Side-chain replacements in a nanobody designed against a cupin domain-containing protein

The target was a cupin domain-containing protein from Longimicrobium sp., with the sequence: MKRLSADPPAARAERPSTAVLHDEANVRVIAFHLLPGQQVPPHHSAGTVLVHVVSGTGTLRGDGAEETLGPGESAVYAPGETHSIQCGEGGPLHFLAIISPRPG

The starting nanobody, numbered sequentially rather than by an antibody scheme, was: QVQLVESGGGLVQAGGSLRLSCAASRRTDGIDAMAWFRQAPGKEREFVAKILVGNSSTTYGDSVKGRFTISRDKGKNTVYLQMDSLKPEDTAVYYCAAIVLLWDPGEFIEKYYWGQGTQVTVSS

Folding the sequences together gives this model.
Amino acid sequence: MKRLSADPPAARAERPSTAVLHDEANVRVIAFHLLPGQQVPPHHSAGTVLVHVVSGTGTLRGDGAEETLGPGESAVYAPGETHSIQCGEGGPLHFLAIISPRPG
Amino acid sequence: QVQLVESGGGLVQAGGSLRLSCAASRRTDGIDAMAWFRQAPGKEREFVAKILVGNSSTTYGDSVKGRFTISRDKGKNTVYLQMDSLKPEDTAVYYCAAIVLLWDPGEFIEKYYWGQGTQVTVSS
């Protein structure tokens, strides 16, 4: 058993901040820290992507859907589904991305 | 963008130990992992060890597990590879790498920045 801490990486003004917390063949875990006005732009993964909001609010887009998520809420993207995550206006967004299997 | 300088290579007897160092330039911001790879003459570059910058979690190649240890220096942009119980088959040029995850339009990709390498020779 390995213990993970989801402390947010320091925010950056020019682009979203990330920290890789776990990176093995069967799963990758990344912490994200976004400021208002930032997004993770549209992209896809070969794996299933679980996005879990730790704090703040975010607008998550997938195939034909858009959801606003807050703390403790999650969304799951299918393999190959194009997705994006936009930080809400009210403050920083901290979320985890859990990708299984590891892309690449 | 990122410049890496390896040091600590040399000649050592089988069963001995060496410690490699890799100093990164001040552009370590945004680096997701630091790693060691090695390449023997006529062989493909082989993964040795990886350490995640965010939490210092480590991963090892099967051929070195239990003998090699990767670590980071807190407060400095330096990673180390402690190599114990060395064998002649560990002879190679050892490369330090910095790994950056990027959002290229349409996908996540891993970008590798490589050092120039340091020679390790293990004599029997």

All structures and effects on binding described here were predicted by computer, not measured in a laboratory.

1. F108M, in the binder's CDR3, left the modelled interface about as good as before. The phenylalanine had rested against target F32 and H43, whereas methionine kept only H43. An aromatic ring therefore appeared dispensable here, and the starting design remained the running best.

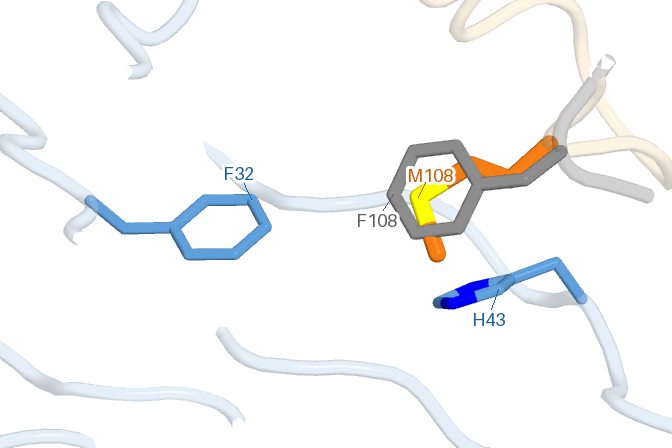
F108M beside target F32 and H43, with the old side chain in gray, the new one in orange and target residues in blue. Only one of the repeated predictions is pictured each time, with dashes for its possible hydrogen bonds; the text goes by what most predictions agree on, which may be fewer bonds.

2. G106R, also in CDR3, was predicted to make little difference to binding and was not kept. The glycine backbone had formed a hydrogen bond to target H44, while arginine only grazed the P42 to H44 loop. Binder W103 also lost contact with target F32. These losses do not explain the level result.

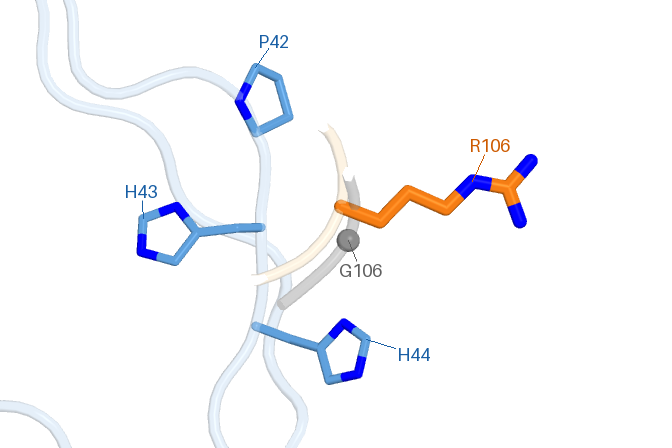
G106R with target P42, H43 and H44.

3. A33M, in CDR1, was predicted to strengthen binding greatly and became the running best. Alanine had made no lasting contact, but the longer methionine reached target D23, probably filling unused space. Binder K50 gained a hydrogen bond to the D23 backbone, and binder W103 and F108 reached target I30 and P103, respectively. Binder E110 lost its salt bridge to target R102 but also escaped the like charge of D23.

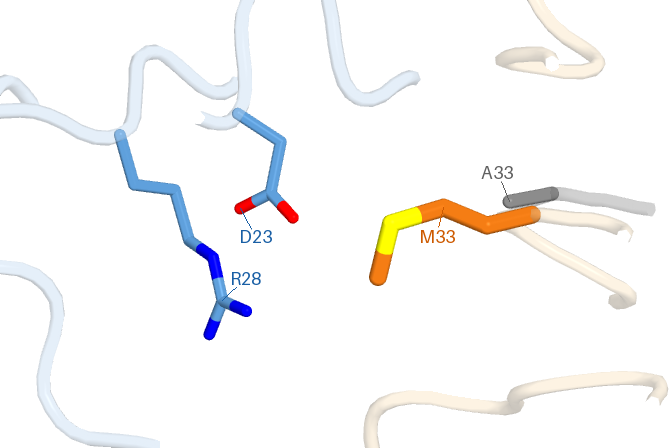
A33M with target D23 and R28.

4. G106F underperformed the running best in silico and was discarded. In this background the glycine backbone was hydrogen bonded to that of target P42, and phenylalanine preserved the bond without adding packing. The contacts do not account for the decline. Since arginine had been tolerated earlier, size alone seemed an insufficient explanation.

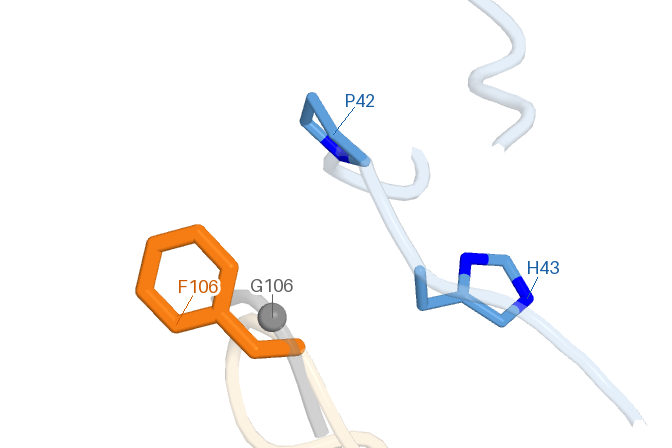
G106F with target P42 and H43.

5. With E110D, in CDR3, the modelled interface improved, and this variant became the running best. Both acids formed a salt bridge with target R28, but aspartate is one methylene shorter, which may have let the loop settle differently. Binder L101 gained a backbone hydrogen bond to target R15 and packing against I30. The backbone pairing of binder G106 moved from target P42 to H44, while binder W103 withdrew from target T18 and I30.

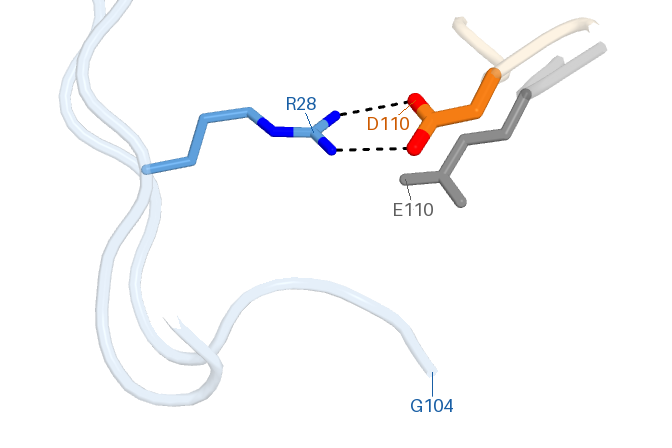
E110D with target R28 and G104.

6. W103V, in CDR3, performed on a par with the running best in silico and was not adopted. Tryptophan had covered target P16, F32, V40 and P41, whereas the smaller valine touched V40 and H43. Binder L101 lost its bond to target R15. Possibly in compensation, binder P105 came to rest on target P41 and binder G106 bonded to the target P42 backbone.

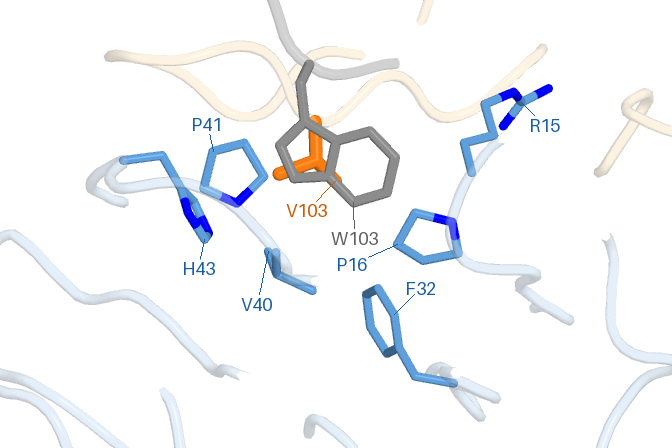
W103V with target R15, P16, F32, V40, P41 and H43.

7. K50D, in CDR2, was predicted to weaken binding severely and was rejected. Lysine had lain against target D23, forming a salt bridge with its side chain and a hydrogen bond to its backbone. Aspartate put a negative charge there instead. Attraction to D23 apparently mattered more than relief from the nearby positive charge of target R102. Contacts of binder D32 with target V20 and of binder L101 with target R15 also disappeared.

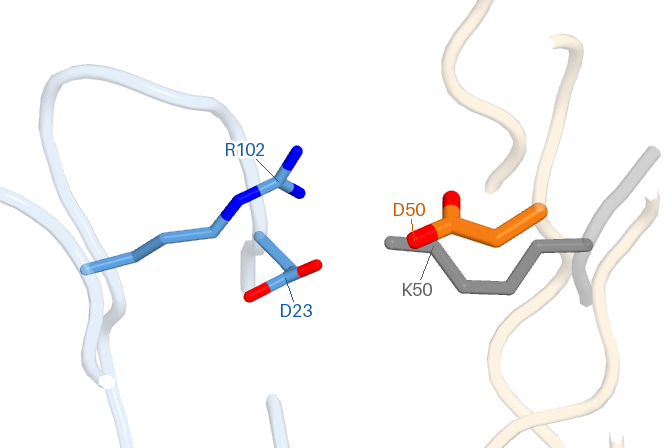
K50D with target D23 and R102.

8. After G54S, in CDR2, the modelled interface was neither better nor worse, so glycine stayed. It had only brushed target A19, while serine added a hydrogen bond to the backbone of target V20. That gain may have been offset in CDR3, where L101 lost its bond to target R15 and W103 its packing on target V40.

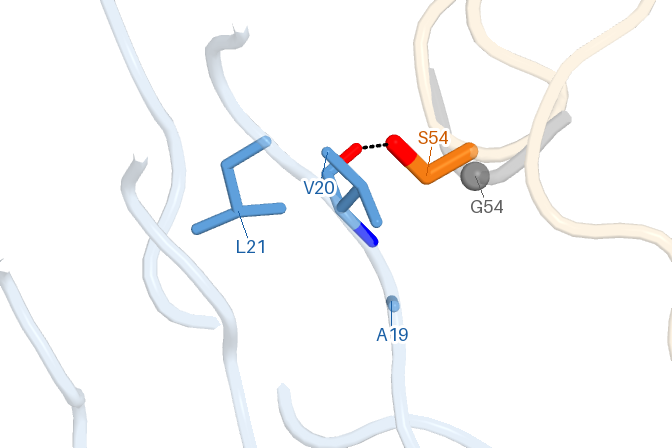
G54S with target A19, V20 and L21.

9. W103I left predicted binding essentially unchanged and was not retained. Of the target surface covered by tryptophan, isoleucine kept only V40. As with valine, binder P105 and G106 engaged target P41 and P42, although the backbone bonds from binder L101 to target R15 and from binder G106 to the H44 backbone were lost. In this background the loop seemed able to adapt to a branched hydrophobic residue.

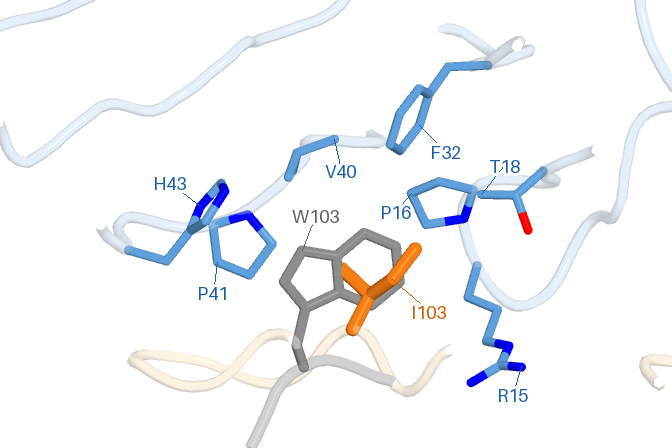
W103I with target R15, P16, T18, F32, V40, P41 and H43.

10. S57D/L102S/E107R/F108M outperformed the running best in silico and took its place. In CDR2, D57 turned a hydrogen bond with target K2 into a salt bridge with packing. In CDR3, M108 lay on target I30 and P103 instead of F32 and H43. S102 made no steady contact where leucine had grazed target R15, and R107 stayed as marginal to target H43 and H44 as glutamate had been. Binder W103 regained target T18, while binder K50 lost its bond to the D23 backbone. The new charge pair was a plausible contributor, but no single replacement could be credited.

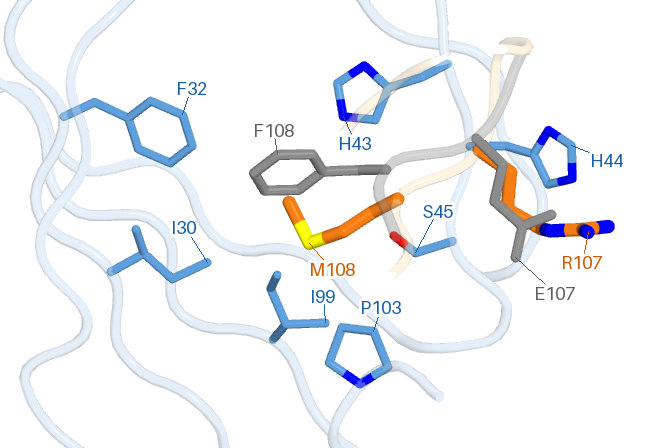
F108M and E107R with target I30, F32, H43, H44, S45, I99 and P103.

11. S56G, in CDR2, had no appreciable effect on predicted binding and was not carried forward. Neither serine nor glycine made a persistent contact with the target, which suggested that this side chain contributed little to the interface.

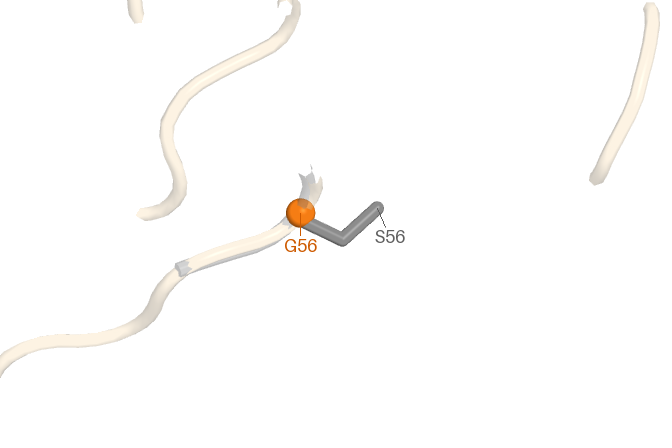
S56G, with no target residue near enough to be drawn.

12. With L101Y, in CDR3, the modelled interface deteriorated sharply, and leucine was retained. It had fitted against target T18, V20 and I30 while its backbone bonded to R15. Tyrosine kept I30 and reached P103 but gave up the rest, probably because its long, rigid ring fitted this strand surface poorly. Binder N55 also lost its packing on target L21, although binder K50 recovered its bond to the D23 backbone.

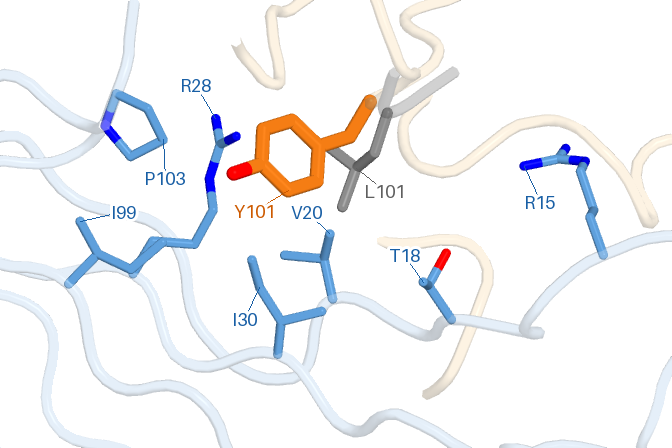
L101Y with target R15, T18, V20, R28, I30, I99 and P103.

13. W103A underperformed the running best by a wide margin in silico and was dropped. Tryptophan by now spanned target R15, T18, F32, V40 and H43, and alanine held on to none of them. Binder L101 also lost its bond to target R15. A methyl group was presumably too small to cover this broad, partly hydrophobic patch.

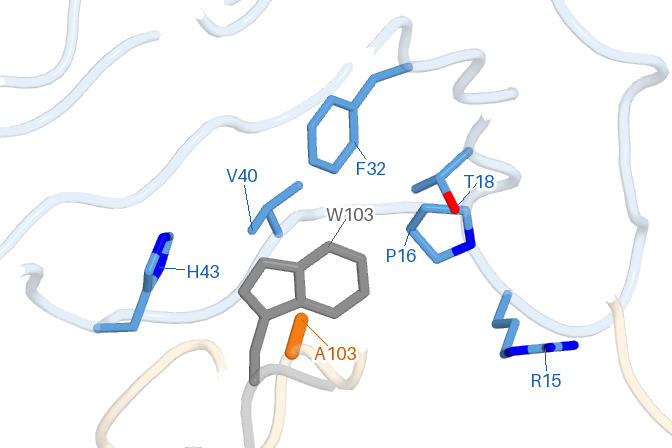
W103A with target R15, P16, T18, F32, V40 and H43.

14. W103I, now made on the newer running best, was predicted to weaken binding and was set aside. Isoleucine touched only target P16. Binder P105 and G106 again engaged target P41 and P42, and binder L101 again lost its bond to R15. The contrast with variant 9 suggested that tryptophan had become harder to replace as its surroundings changed.

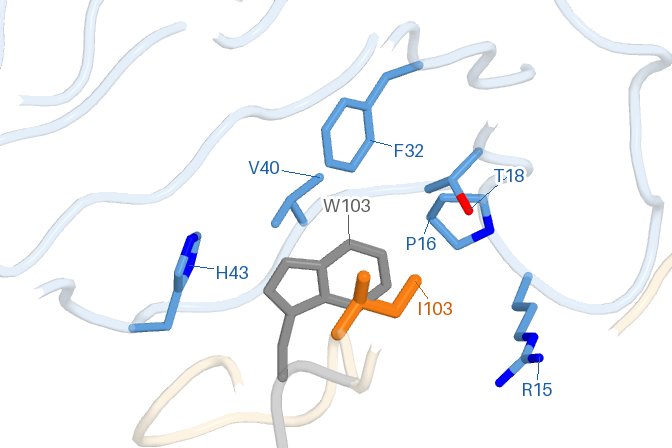
W103I with target R15, P16, T18, F32, V40 and H43.

15. G54L/W103L/R107E/D110E was predicted to weaken binding greatly, and none of it was kept. Binder L54 gained packing on target A19 and L21, but its neighbor N55 lost its own on L21. Binder L103 lay on target R15, P16 and T18, abandoning F32, V40 and H43, while position 107 remained peripheral. Binder E110 kept the salt bridge to target R28 but approached the like charge of D23. The changes at 103 and 110 were likely liabilities, given earlier variants, but were not separated here.

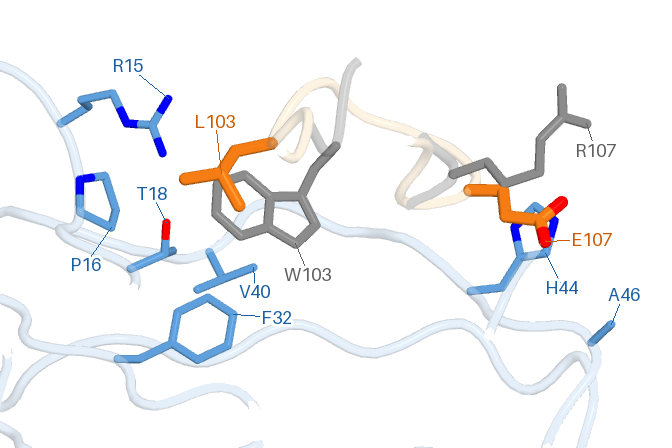
W103L and R107E with target R15, P16, T18, F32, V40, H44 and A46.

16. The modelled interface deteriorated greatly with I31T/G106S/R107Q/M108L, leaving the running best in place. Position 31, in CDR1, made no steady contact before or after. Binder Q107 gained packing and a hydrogen bond at target H44, while S106 kept only part of glycine's bonding to that residue. Binder L108 merely skimmed target I30, where methionine had packed on I30 and P103, and binder L101 and W103 both lost target R15. Poorer CDR3 packing may have outweighed the new bond, though no one replacement could be blamed.

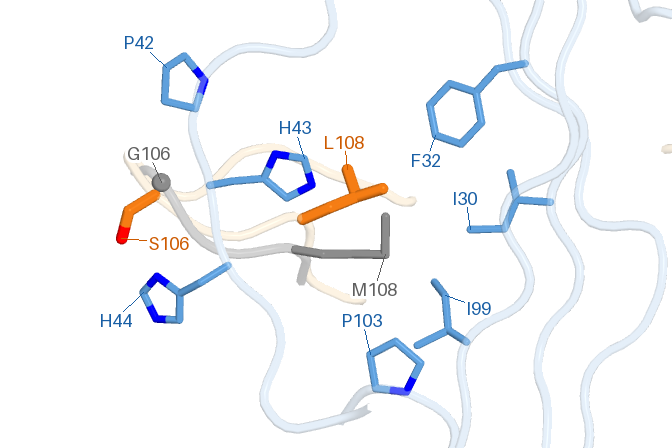
M108L and G106S with target I30, F32, P42, H43, H44, I99 and P103.

17. D29F/L52Y/W103F/M108L fell far short of the running best in silico and was not kept. In CDR1, F29 packed on target R12, which aspartate had only grazed. In CDR2, Y52 kept target V20 and gained a hydrogen bond to D23 but released L21 and H22. Binder F103 traded target T18 and H43 for P41, and L108 again made only glancing contacts. Binder D32, M33 and N55 lost their packing on target V20, D23 and L21, respectively, suggesting that the replacements together loosened the hold on this strand.

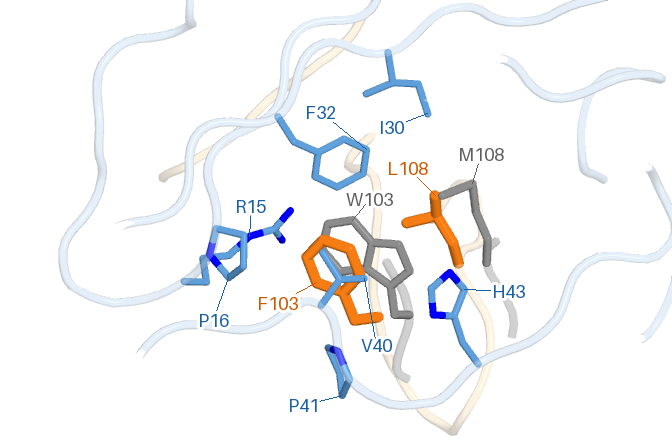
W103F and M108L with target R15, P16, I30, F32, V40, P41 and H43.

18. L52E/L101P/R107M/M108W was predicted to weaken binding drastically and was rejected. The complex could not be modelled with confidence, so no new contacts could be assigned. Binder L52, L101 and M108 had all packed against the target, whereas R107 was peripheral. A charge beside target V20 and L21, a proline lacking a backbone amide hydrogen and a bulky ring beside target I30 were all possible causes.

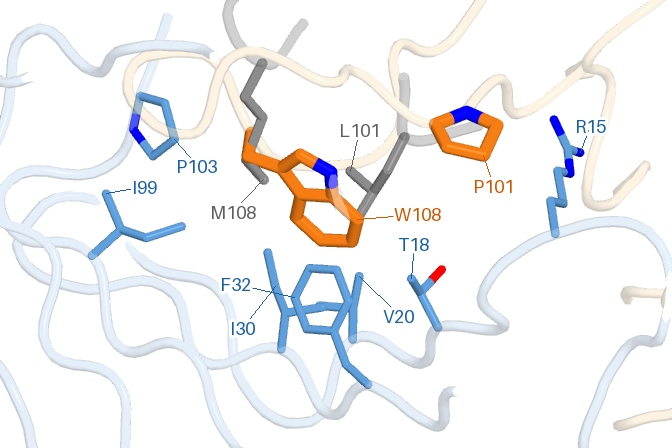
M108W and L101P with target R15, T18, V20, I30, F32, I99 and P103.

The best design overall was variant 10, which carried A33M/S57D/L102S/E107R/F108M/E110D. It far outperformed the starting nanobody in silico, and its interface was predicted with confidence. Its sequence was: QVQLVESGGGLVQAGGSLRLSCAASRRTDGIDMMAWFRQAPGKEREFVAKILVGNSDTTYGDSVKGRFTISRDKGKNTVYLQMDSLKPEDTAVYYCAAIVLSWDPGRMIDKYYWGQGTQVTVSS

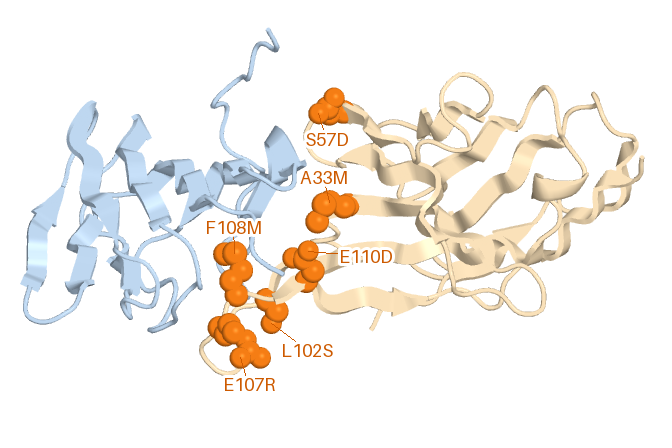
The final complex, with the target in pale blue, the binder in pale orange and the side chains that differ from the start as orange spheres.

Taken together, the predictions favored a binder that gripped the target strand from T18 to D23 with CDR1 and CDR2 while CDR3 covered the adjoining hydrophobic surface. Target D23 was best met by lysine at binder position 50 and methionine at 33, the latter giving the largest predicted gain. Binder D32, L52 and N55 lined the same strand in the best design, although their roles were not tested singly. Short acids suited the basic target residues: aspartate at 110 for R28 and, on evidence from a combined variant only, aspartate at 57 for K2.

In CDR3, the predictions favored leucine at 101 against target T18, V20 and I30, and tryptophan at 103 across R15, T18, F32, V40 and H43. Glycine at 106 paired with the target H44 backbone and was never bettered. Position 108 accepted methionine or phenylalanine, whereas leucine packed poorly in the combinations tried. The predictions argued against an acid at 50, tyrosine at 101, phenylalanine at 106 and, once the surrounding interface had been refined, smaller side chains at 103. Added contacts at the margins brought no predicted benefit when packing at these central positions was lost.